The target is a bacterial zinc finger DksA/TraR C4-type domain-containing protein: MAAMDKNKLVHFTKKLLTEYERVQKELGYLQTDIAELEGTSLVTEYEEKSSIEEQKDYILNFLTHDAAELKEIQLALQKTLDGTYGICERCGQTIEEDRLEAVPTGRYCKKCEEELEKEQR

The starting binder is an antibody Fv: VH: QVQLQESGPGLVKPSETLSLTCTVSGGSIDGYSWSWIRQPPGKGLEWIGYIDDDENTNYNPSLKSRVTISVDTAKNQFSLNLNSVTAADTAVYYCARIFVWSDEDDDFGFIIDVWGQGTPVTVSS VL: DIVMTQSPLSLPVTPGEPASMSCRSSQSVVDSDGYNILDWYLQKPGQSPQLLIYLASIQASGVSDRFSGSGSGTNFTLKISRVEAEDVGVYYCMQSLHGTGTFGPGTKVDIK

Computed backbone of the complex, before any changes:
């Protein structure tokens, strides 16, 4: 089942936890920024209201990206608990360690990632 | 999917030893850490101890003198022995799989990620 | 010895409204790497406990986004953004710093 030794698993778990905290903190700042913009919607009706809506749209795009990233990290962390971390979701082979070093939430080995890119073209 | 099932006698006499076994299915007992937790009737949870993948044990200090947790990898089981029981040991006993945050720096912590169904044990004459 | 406390011990809730509960430890539960070794478990009526939140803020697999954890050091909070009927049960926090686990007394969540 699990191909990764315990020391490597601890290493990647800590990388995932570090990324989780970073993204969660950024997400918190963005949520605070949205709440502040909601509060300032009671200011004047002229140019500020239009500018506020543009700022809200910008922040909501970042919130969507960060929420998705957090979910990917949560899934990867769950795999560390289950003993399935580092297994390619497409072919079931072990994902290369250098790929996981670069992208700890990686779901596919190099070969399967290339195949998926071809299928999307 | 790992599943855990407790087994053992539901009634134990005072001063005797409570012995429970947890059978692990849907996965190997090897390479993981295992724990026992109990819950007296109408009360909260109390952690009893764990055994890690190197068979090192860590016990609740309040129970340590009476508790032994052991693993039988051939049977894919682990067990609890609690000596010299009294009525205070009446509880539902849960076995569990844990993930230990240990490294070599002694900053241990653990998460209880899979729980058994629980088995009621009554200590009575 | 770390003492864990939770408040309130009984939390009547109304479906659709937010809920919040707290957990406090008598000593810091932060490890040498800065992680809060503090988890939340939910025990629904007649069931075994289940992991809800770990390391203070990480949702376990299958846990609704309505649940969030926060806090650090000695003071921790679990929030439900919008309560549902299936959220009824007893919520336990647990610390396990240095390998010795201690549960709090639990917060019993029940419908008004």
């Amino acid at each position: 089942m699990a191909a990764m030794d315990k020391n490597k698993l601890v290493h990647f778990t800590k990388k995932l936890l570090t990324e989780y905290e970073r993204v969660q903190k950024e997400l918190g700042y963005l949520q605070t920024d949205i709440a502040e913009l909601e509060g300032t919607s009671l200011v004047t009706e002229y140019e500020e209201k239009s500018s506020i809506e543009e700022q809200k749209d910008y922040i909501l795009n970042f919130l969507t990206h960060d929420a998705a990233e957090l979910k990917e990290i949560q899934l990867a962390l769950q795999k560390t608990l289950d003993g399935t971390y580092g297994i390619c979701e497409r072919c079931g082979q072990t994902i290369e360690e250098d790929r996981l070093e670069a992208v700890p939430t990686g779901r596919y080995c190099k070969k399967c990632e290339e195949e998926l890119e071809k299928e999307q073209r | 999917q790992v599943q855990l099932q407790e087994s053992g006698p539901g009634l134990v006499k005072p001063s005797e030893t409570l012995s429970l076994t947890c059978t692990v299915s849907g996965g190997s007992i090897d390479g993981y850490s295992w724990s026992w937790i109990r819950q007296p009737p109408g009360k909260g949870l109390e952690w009893i101890g764990y055994i890690d993948d190197d068979e090192n044990t860590n016990y609740n200090p309040s129970l340590k003198s009476r508790v032994t947790i052991s693993v039988d990898t051939a049977k894919n089981q682990f067990s609890l022995n609690l000596n010299s029981v009294t009525a205070a040991d009446t509880a539902v006993y849960y076995c569990a799989r844990i993930f230990v945050w240990s490294d070599e720096d002694d900053d241990f912590g653990f998460i209880i990620d899979v729980w058994g169904q629980g088995t009621p044990v009554t200590v009575s004459s | 010895d770390i003492v864990m406390t939770q408040s309130p011990l009984s939390l009547p809730v109304t479906p659709g409204e937010p809920a919040s509960m707290s957990c406090r430890s008598s000593q810091s539960v932060v490890d040498s790497d800065g992680y809060n070794i503090l988890d939340w478990y939910l025990q629904k009526p007649g069931q075994s406990p289940q992991l809800l939140i770990y390391l203070a803020s990480i949702q376990a697999s299958g846990v609704s986004d309505r649940f969030s954890g926060s806090g650090s050091g000695t003071n921790f909070t679990l929030k439900i953004s919008r309560v549902e009927a299936e959220d009824v049960g007893v919520y336990y926090c647990m610390q396990s710093l240095h390998g010795t686990g201690t549960f709090g007394p639990g917060t019993k969540v029940d419908i008004k």

Residues are numbered sequentially along each chain, not by an antibody scheme. Binder residues are marked VH or VL, and all others belong to the target. Every structure and every effect on binding described here is predicted by computation, not measured.

The site lies mainly on two helical stretches of the target, roughly Leu9 to Gln24 and Leu70 to Asp82. It mixes hydrophobic side chains, including Leu17, Tyr20, Leu77 and Leu81, with charged and polar ones such as Lys14, Gln24, Gln74 and Asp82. Each trial makes substitutions in the best design so far, called the parent, and is judged against it.

## Trial 1: VL 58 and 59

VL Ile58Thr and VL Gln59Arg, neighbors in CDR-L2, are together computed to be strongly unfavorable. In the parent, VL Ile58 rests against target Tyr20 and Leu77, while VL Gln59 only grazes Tyr20 and Gln74. Threonine keeps isoleucine's branched shape with less hydrophobic surface, and arginine adds length and a positive charge. The variant cannot be placed on the target with confidence, so its contacts are unknown, and neither substitution can be blamed individually. The starting design remains the parent.

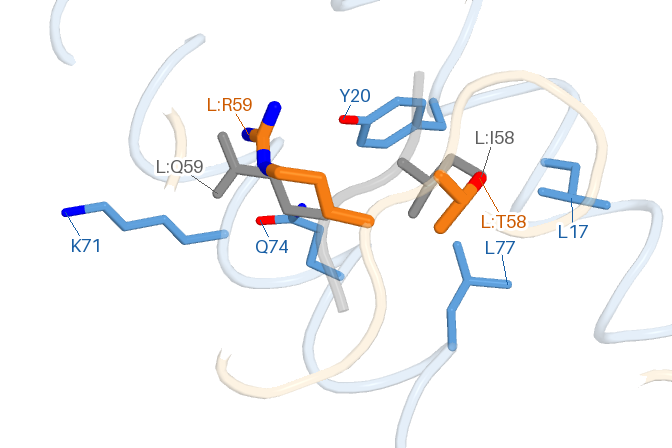
VL Ile58Thr and VL Gln59Arg, with old side chains in gray, new ones in orange, and target Leu17, Tyr20, Lys71, Gln74 and Leu77 in blue. In every panel, a dashed line is a polar contact in that particular model; the discussion ignores those that don't recur across predictions.

## Trial 2: VH 32 and VL 35

Pairing VH Tyr32Trp in CDR-H1 with VL Tyr35Thr in CDR-L1 is computed to be unfavorable. The parent's VH Tyr32 lightly brushes target Met1, Leu81, Asp82 and Gly83, and VL Tyr35 lies against Leu17. Tryptophan needs more room than tyrosine, while threonine may be too short to reach the leucine. Either could matter, but there is no reliable model of this complex to consult. Both are discarded.

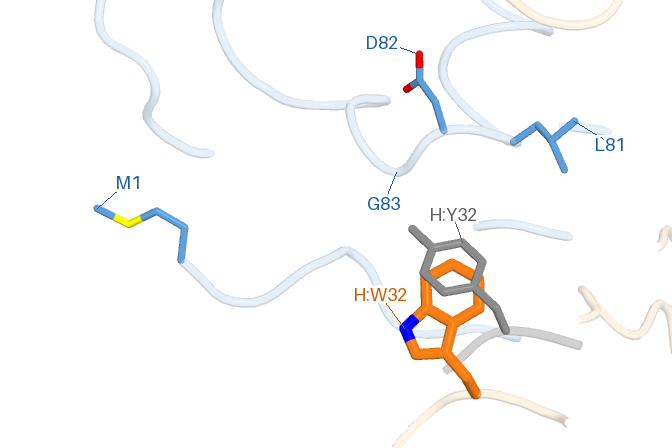
VH Tyr32Trp with target Met1, Leu81, Asp82 and Gly83.

## Trial 3: VL 54

The single framework substitution VL Tyr54Ile is computed to be strongly unfavorable. Although outside the CDRs, VL Tyr54 packs against target Leu81 in the parent, and the variant finds no dependable binding position. Isoleucine is hydrophobic too, which suggests that hydrophobicity is not enough here and that the leucine is better met by the broad face of a ring. The tyrosine stays.

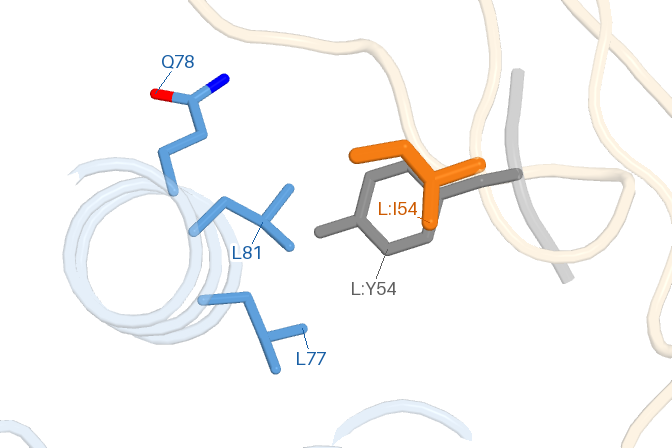
VL Tyr54Ile beside target Leu77, Gln78 and Leu81.

## Trial 4: VH 53, VL 33 and VL 57

This trial combines VH Asp53His in CDR-H2, VL Asp33Arg in CDR-L1 and VL Ser57Ala in CDR-L2, and is computed to be highly unfavorable. In the parent, VH Asp53 forms a salt bridge with target Lys6, VL Asp33 forms one with Lys14, and VL Ser57 hydrogen-bonds to Gln24 through both backbone and side chain.

Histidine removes a negative charge, arginine puts a positive one where a lysine is likely to repel it, and alanine deletes a hydroxyl. The charge reversal is a natural suspect, but the changes are not separated and the variant's placement is uncertain. None is kept.

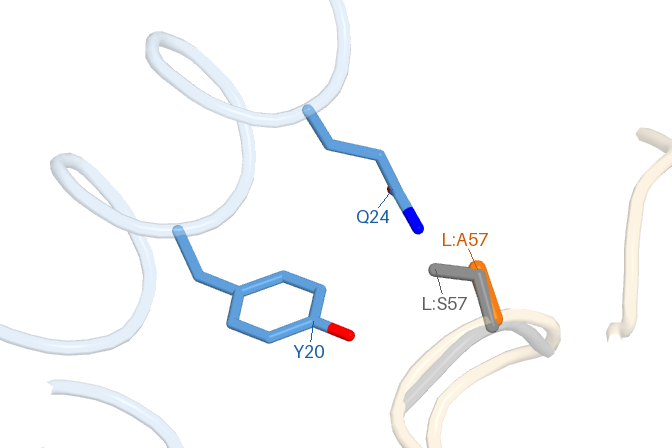
VL Ser57Ala laid onto the parent's pose, with target Tyr20 and Gln24.

## Trial 5: VH 97

In CDR-H3, VH Arg97Phe is computed to be unfavorable by a wide margin. The parent's arginine makes only glancing contact with target Leu81 and Asp82, and the variant yields no trustworthy pose, so direct contacts explain little. A positive charge may be useful near Asp82 even at a distance, or the arginine may support the shape of its own loop. The parent is unchanged.

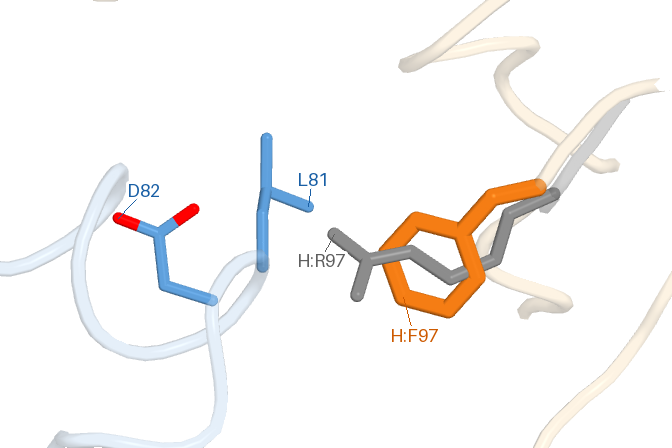
VH Arg97Phe laid onto the parent's pose, near target Leu81 and Asp82.

## Trial 6: VH 53, VH 103 and VL 54

Made together, VH Asp53Asn, VH Asp103Thr and VL Tyr54Arg are computed to be unfavorable. The parent's VH Asp53 pairs with target Lys6, and VH Asp103, in CDR-H3, just reaches Lys14. Both lose their charge, while the VL ring against target Leu81 becomes a flexible cation. Poorer charge matching and poorer packing are both plausible, though the new contacts cannot be assigned. The set is dropped.

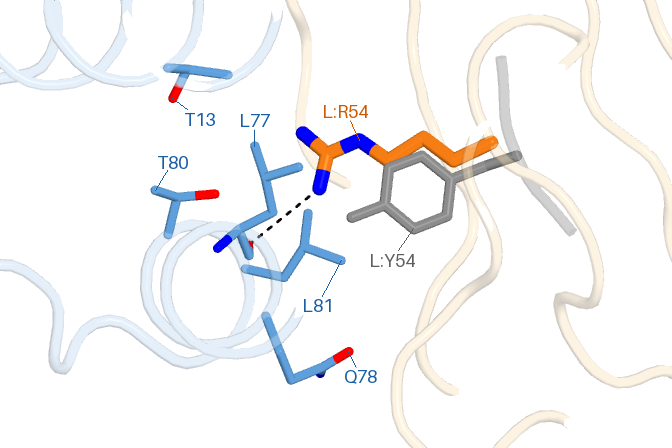
VL Tyr54Arg with target Thr13, Leu77, Gln78, Thr80 and Leu81.

## Trial 7: VH 32, VL 54 and VL 57

The combination of VH Tyr32Asn, VL Tyr54Lys and VL Ser57Trp is computed to be strongly unfavorable. It removes the VH ring that skims target Asp82 and Gly83, and again trades the VL ring on Leu81 for a charged chain. It also puts the largest side chain where a small serine bonds to target Gln24. Lost packing or crowding could account for the result, but no confident complex emerges to distinguish them. The parent stands.

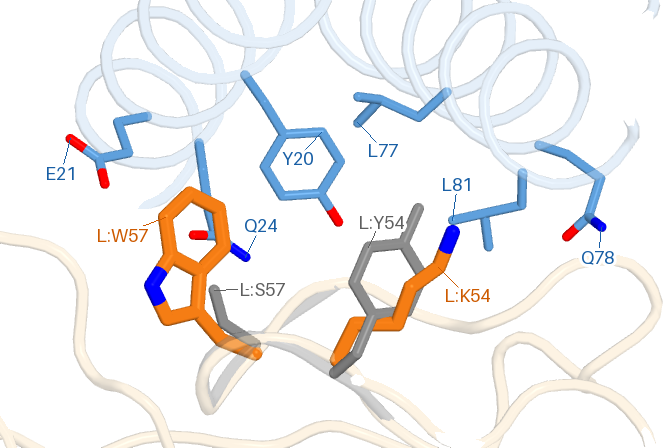
VL Ser57Trp and VL Tyr54Lys laid onto the parent's pose, with target Tyr20, Glu21, Gln24, Leu77, Gln78 and Leu81.

## Trial 8: VL 58

On its own, VL Ile58Met is computed to be very unfavorable. The parent's isoleucine meets target Tyr20 and Leu77 with a compact side chain that branches close to the backbone. Methionine is similarly hydrophobic but longer, unbranched and more flexible. The position may therefore prefer a short, branched shape, although the variant has no reliable pose to confirm this. Isoleucine is retained.

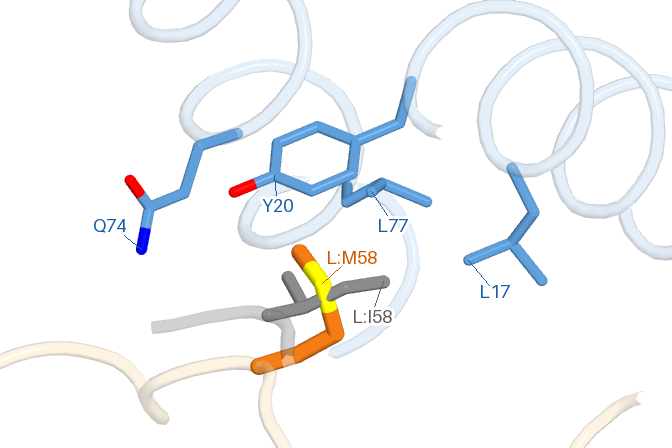
VL Ile58Met among target Leu17, Tyr20, Gln74 and Leu77.

## Trial 9: VH 31, VH 99 and VL 57

VH Gly31Ser in CDR-H1, VH Phe99Tyr in CDR-H3 and VL Ser57Asp are jointly computed to be unfavorable. In the parent, VH Gly31 has no steady target contact, VH Phe99 sits against target Leu81, and VL Ser57 bonds to Gln24. Replacing glycine can restrict a loop's backbone, tyrosine adds a polar group, and a charged aspartate cannot donate a side-chain hydrogen bond as serine does. With the variant's position unresolved, the cause remains open, and the parent stays as it is.

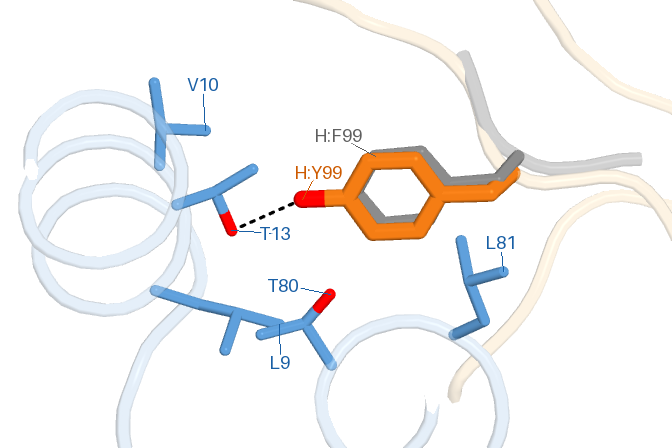
VH Phe99Tyr with target Leu9, Val10, Thr13, Thr80 and Leu81.

## Trial 10: VH 99

Taken alone, VH Phe99Tyr is computed to be favorable. The ring packs against target Leu81 both before and after. The added hydroxyl has no identified partner, so the contacts do not explain the gain. The comparison does suggest that the loss in trial 9 involves VH Gly31Ser, VL Ser57Asp or both, and it shows how a group can hide a useful substitution. This variant becomes the parent.

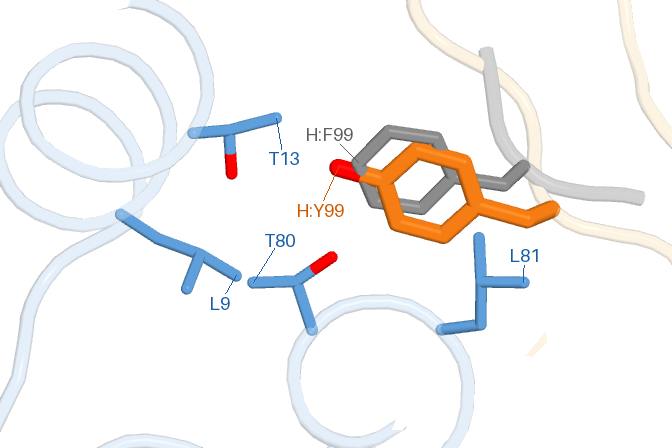
VH Phe99Tyr beside target Leu9, Thr13, Thr80 and Leu81.

## Trial 11: VH 99 again

At the same position, VH Tyr99Lys is computed to be strongly unfavorable. A narrow, charged chain replaces the ring on target Leu81, and the complex is no longer confidently modelled. Since phenylalanine and tyrosine both make that contact, an aromatic surface appears to be what this position needs. VH Tyr99 is kept.

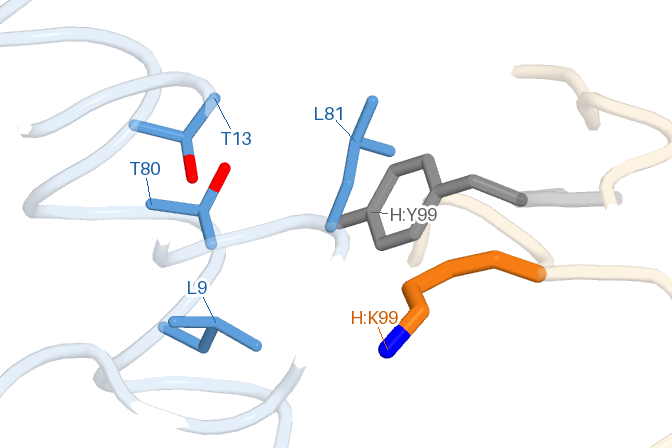
VH Tyr99Lys with target Leu9, Thr13, Thr80 and Leu81.

## Trial 12: VL 61

The CDR-L2 substitution VL Ser61Pro is computed to be highly unfavorable. The parent's serine lies against target Gln78, whereas the proline's contacts cannot be established. Proline removes both the hydroxyl and the backbone amide hydrogen, and it restricts backbone angles, so it may distort this part of the loop. It is not carried forward.

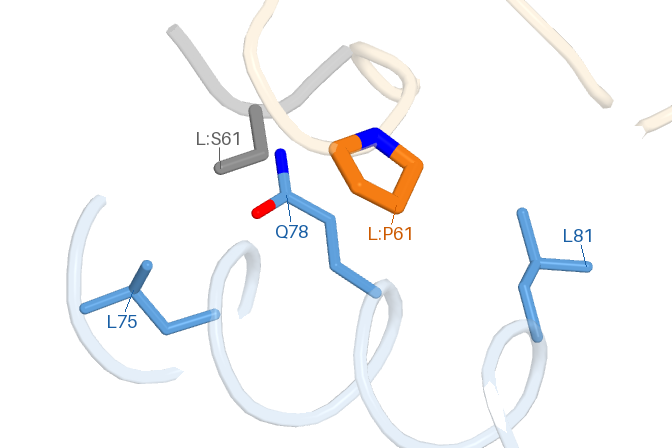
VL Ser61Pro near target Leu75, Gln78 and Leu81.

## Trial 13: VH 32 and VL 59

Together, VH Tyr32Phe and VL Gln59Arg are computed to be strongly favorable. In the current parent, VH Tyr32 hydrogen-bonds to the backbone of target Asp82. Phenylalanine gives up that bond and instead packs against Asp82 and Gly83. Where VL Gln59 only grazes target Tyr20 and Gln74, VL Arg59 makes backbone hydrogen bonds to both, so its charge need not be the reason for the gain.

Contacts also change elsewhere. VL Tyr35 gains packing against target Lys14 and VL Ile58 against Leu17, while framework residue VL Asp65 loses its salt bridge to Lys71. This pattern suggests that the Fv settles a little differently on the helices. VL Gln59Arg also appears in the unfavorable pair of trial 1, so it does not guarantee a gain, and neither substitution is tested alone. Both enter the parent.

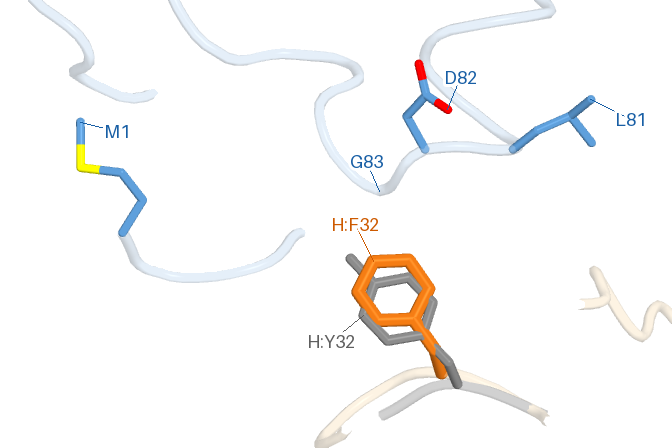
VH Tyr32Phe with target Met1, Leu81, Asp82 and Gly83.

## Trial 14: VL 35 and 54

Combining VL Tyr35Asn with VL Tyr54Leu is computed to be very unfavorable. In the parent, VL Tyr35 covers target Lys14 and Leu17, and VL Tyr54 covers Leu81. Both rings give way to smaller side chains, and no dependable pose results. Their separate costs are unknown, but the result agrees with trials 2 and 3 in suggesting that these positions need broad surfaces. Both tyrosines stay.

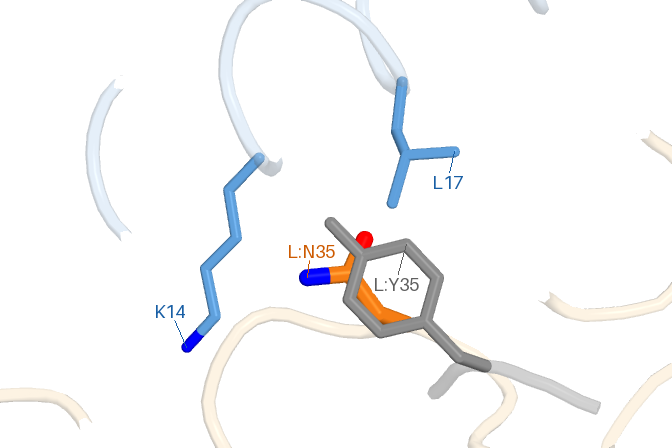
VL Tyr35Asn beside target Lys14 and Leu17.

## Trial 15: VH 113, VL 58 and VL 60

VH Asp113Thr in CDR-H3, with VL Ile58Thr and VL Ala60Leu in CDR-L2, is computed to be favorable. The parent's VH Asp113 packs against target Leu81 but holds its negative charge close to Asp82. Threonine keeps the packing without the charge, which plausibly relieves a repulsion.

VL Thr58 retains contact with target Leu17 and Tyr20 but loses Leu77, so this substitution from trial 1 is tolerated in the present setting. VL Leu60 lightly touches Gln74, Gln78 and Leu81, where alanine brushes only Gln74, and VL Ser61 gains packing against Gln74. The credit cannot be divided among the three substitutions, and all are kept.

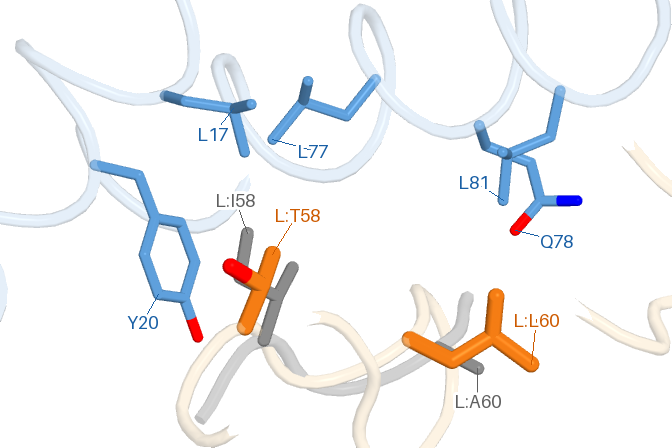
VL Ile58Thr and VL Ala60Leu with target Leu17, Tyr20, Leu77, Gln78 and Leu81.

## The final design

The best design is the product of trial 15: VH: QVQLQESGPGLVKPSETLSLTCTVSGGSIDGFSWSWIRQPPGKGLEWIGYIDDDENTNYNPSLKSRVTISVDTAKNQFSLNLNSVTAADTAVYYCARIYVWSDEDDDFGFIITVWGQGTPVTVSS VL: DIVMTQSPLSLPVTPGEPASMSCRSSQSVVDSDGYNILDWYLQKPGQSPQLLIYLASTRLSGVSDRFSGSGSGTNFTLKISRVEAEDVGVYYCMQSLHGTGTFGPGTKVDIK

It carries VH Tyr32Phe, VH Phe99Tyr, VH Asp113Thr, VL Ile58Thr, VL Gln59Arg and VL Ala60Leu. Relative to the start, this set is computed to be strongly favorable, and the interface is predicted with confidence. VH Arg97 now forms a salt bridge with target Asp82, while the starting bridges to Lys6 and Lys71 are absent.

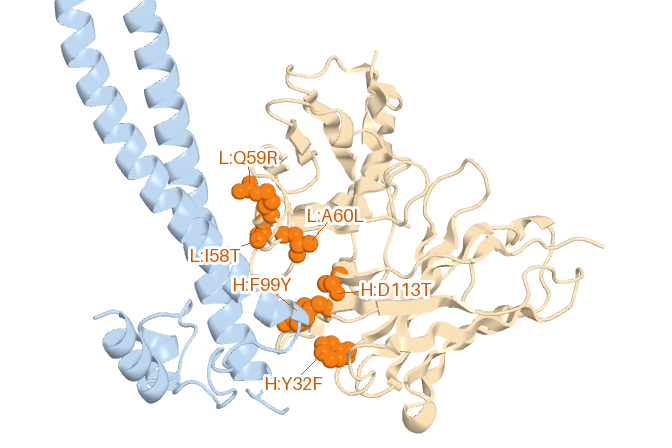
The whole final complex, with the target in pale blue, the binder in pale orange, and side chains that differ from the start as orange spheres.

## What this target wants from a binder

The predictions favor aromatic cover for two target leucines. Leu81 is met by VH Tyr99 and VL Tyr54, and replacing either ring alone, with lysine and isoleucine respectively, carries a large computed cost. Leu17 is met by VL Tyr35 and VH Trp101, helped by VL Leu55, though the first is changed only in combinations and the other two are untested.

Around target Asp82, the favored arrangement is a positive VH Arg97, a neutral VH Thr113 and the plain ring of VH Phe32. Target Lys14 is matched by the negative VL Asp33. Along target Tyr20, Gln24, Gln74 and Gln78, the models favor a closely fitted CDR-L2, with backbone hydrogen bonds from VL Ser57 and VL Arg59, a compact branched residue at VL 58, and serine at VL 61.

The predictions argue against trading the leucine-facing rings for smaller or charged side chains, replacing VH Arg97 with a hydrophobic ring, and placing methionine at VL 58 or proline at VL 61. More tentatively, because the evidence comes from combined substitutions, they also discourage replacing VL Ser57 or putting like charges beside target Lys14 and Asp82.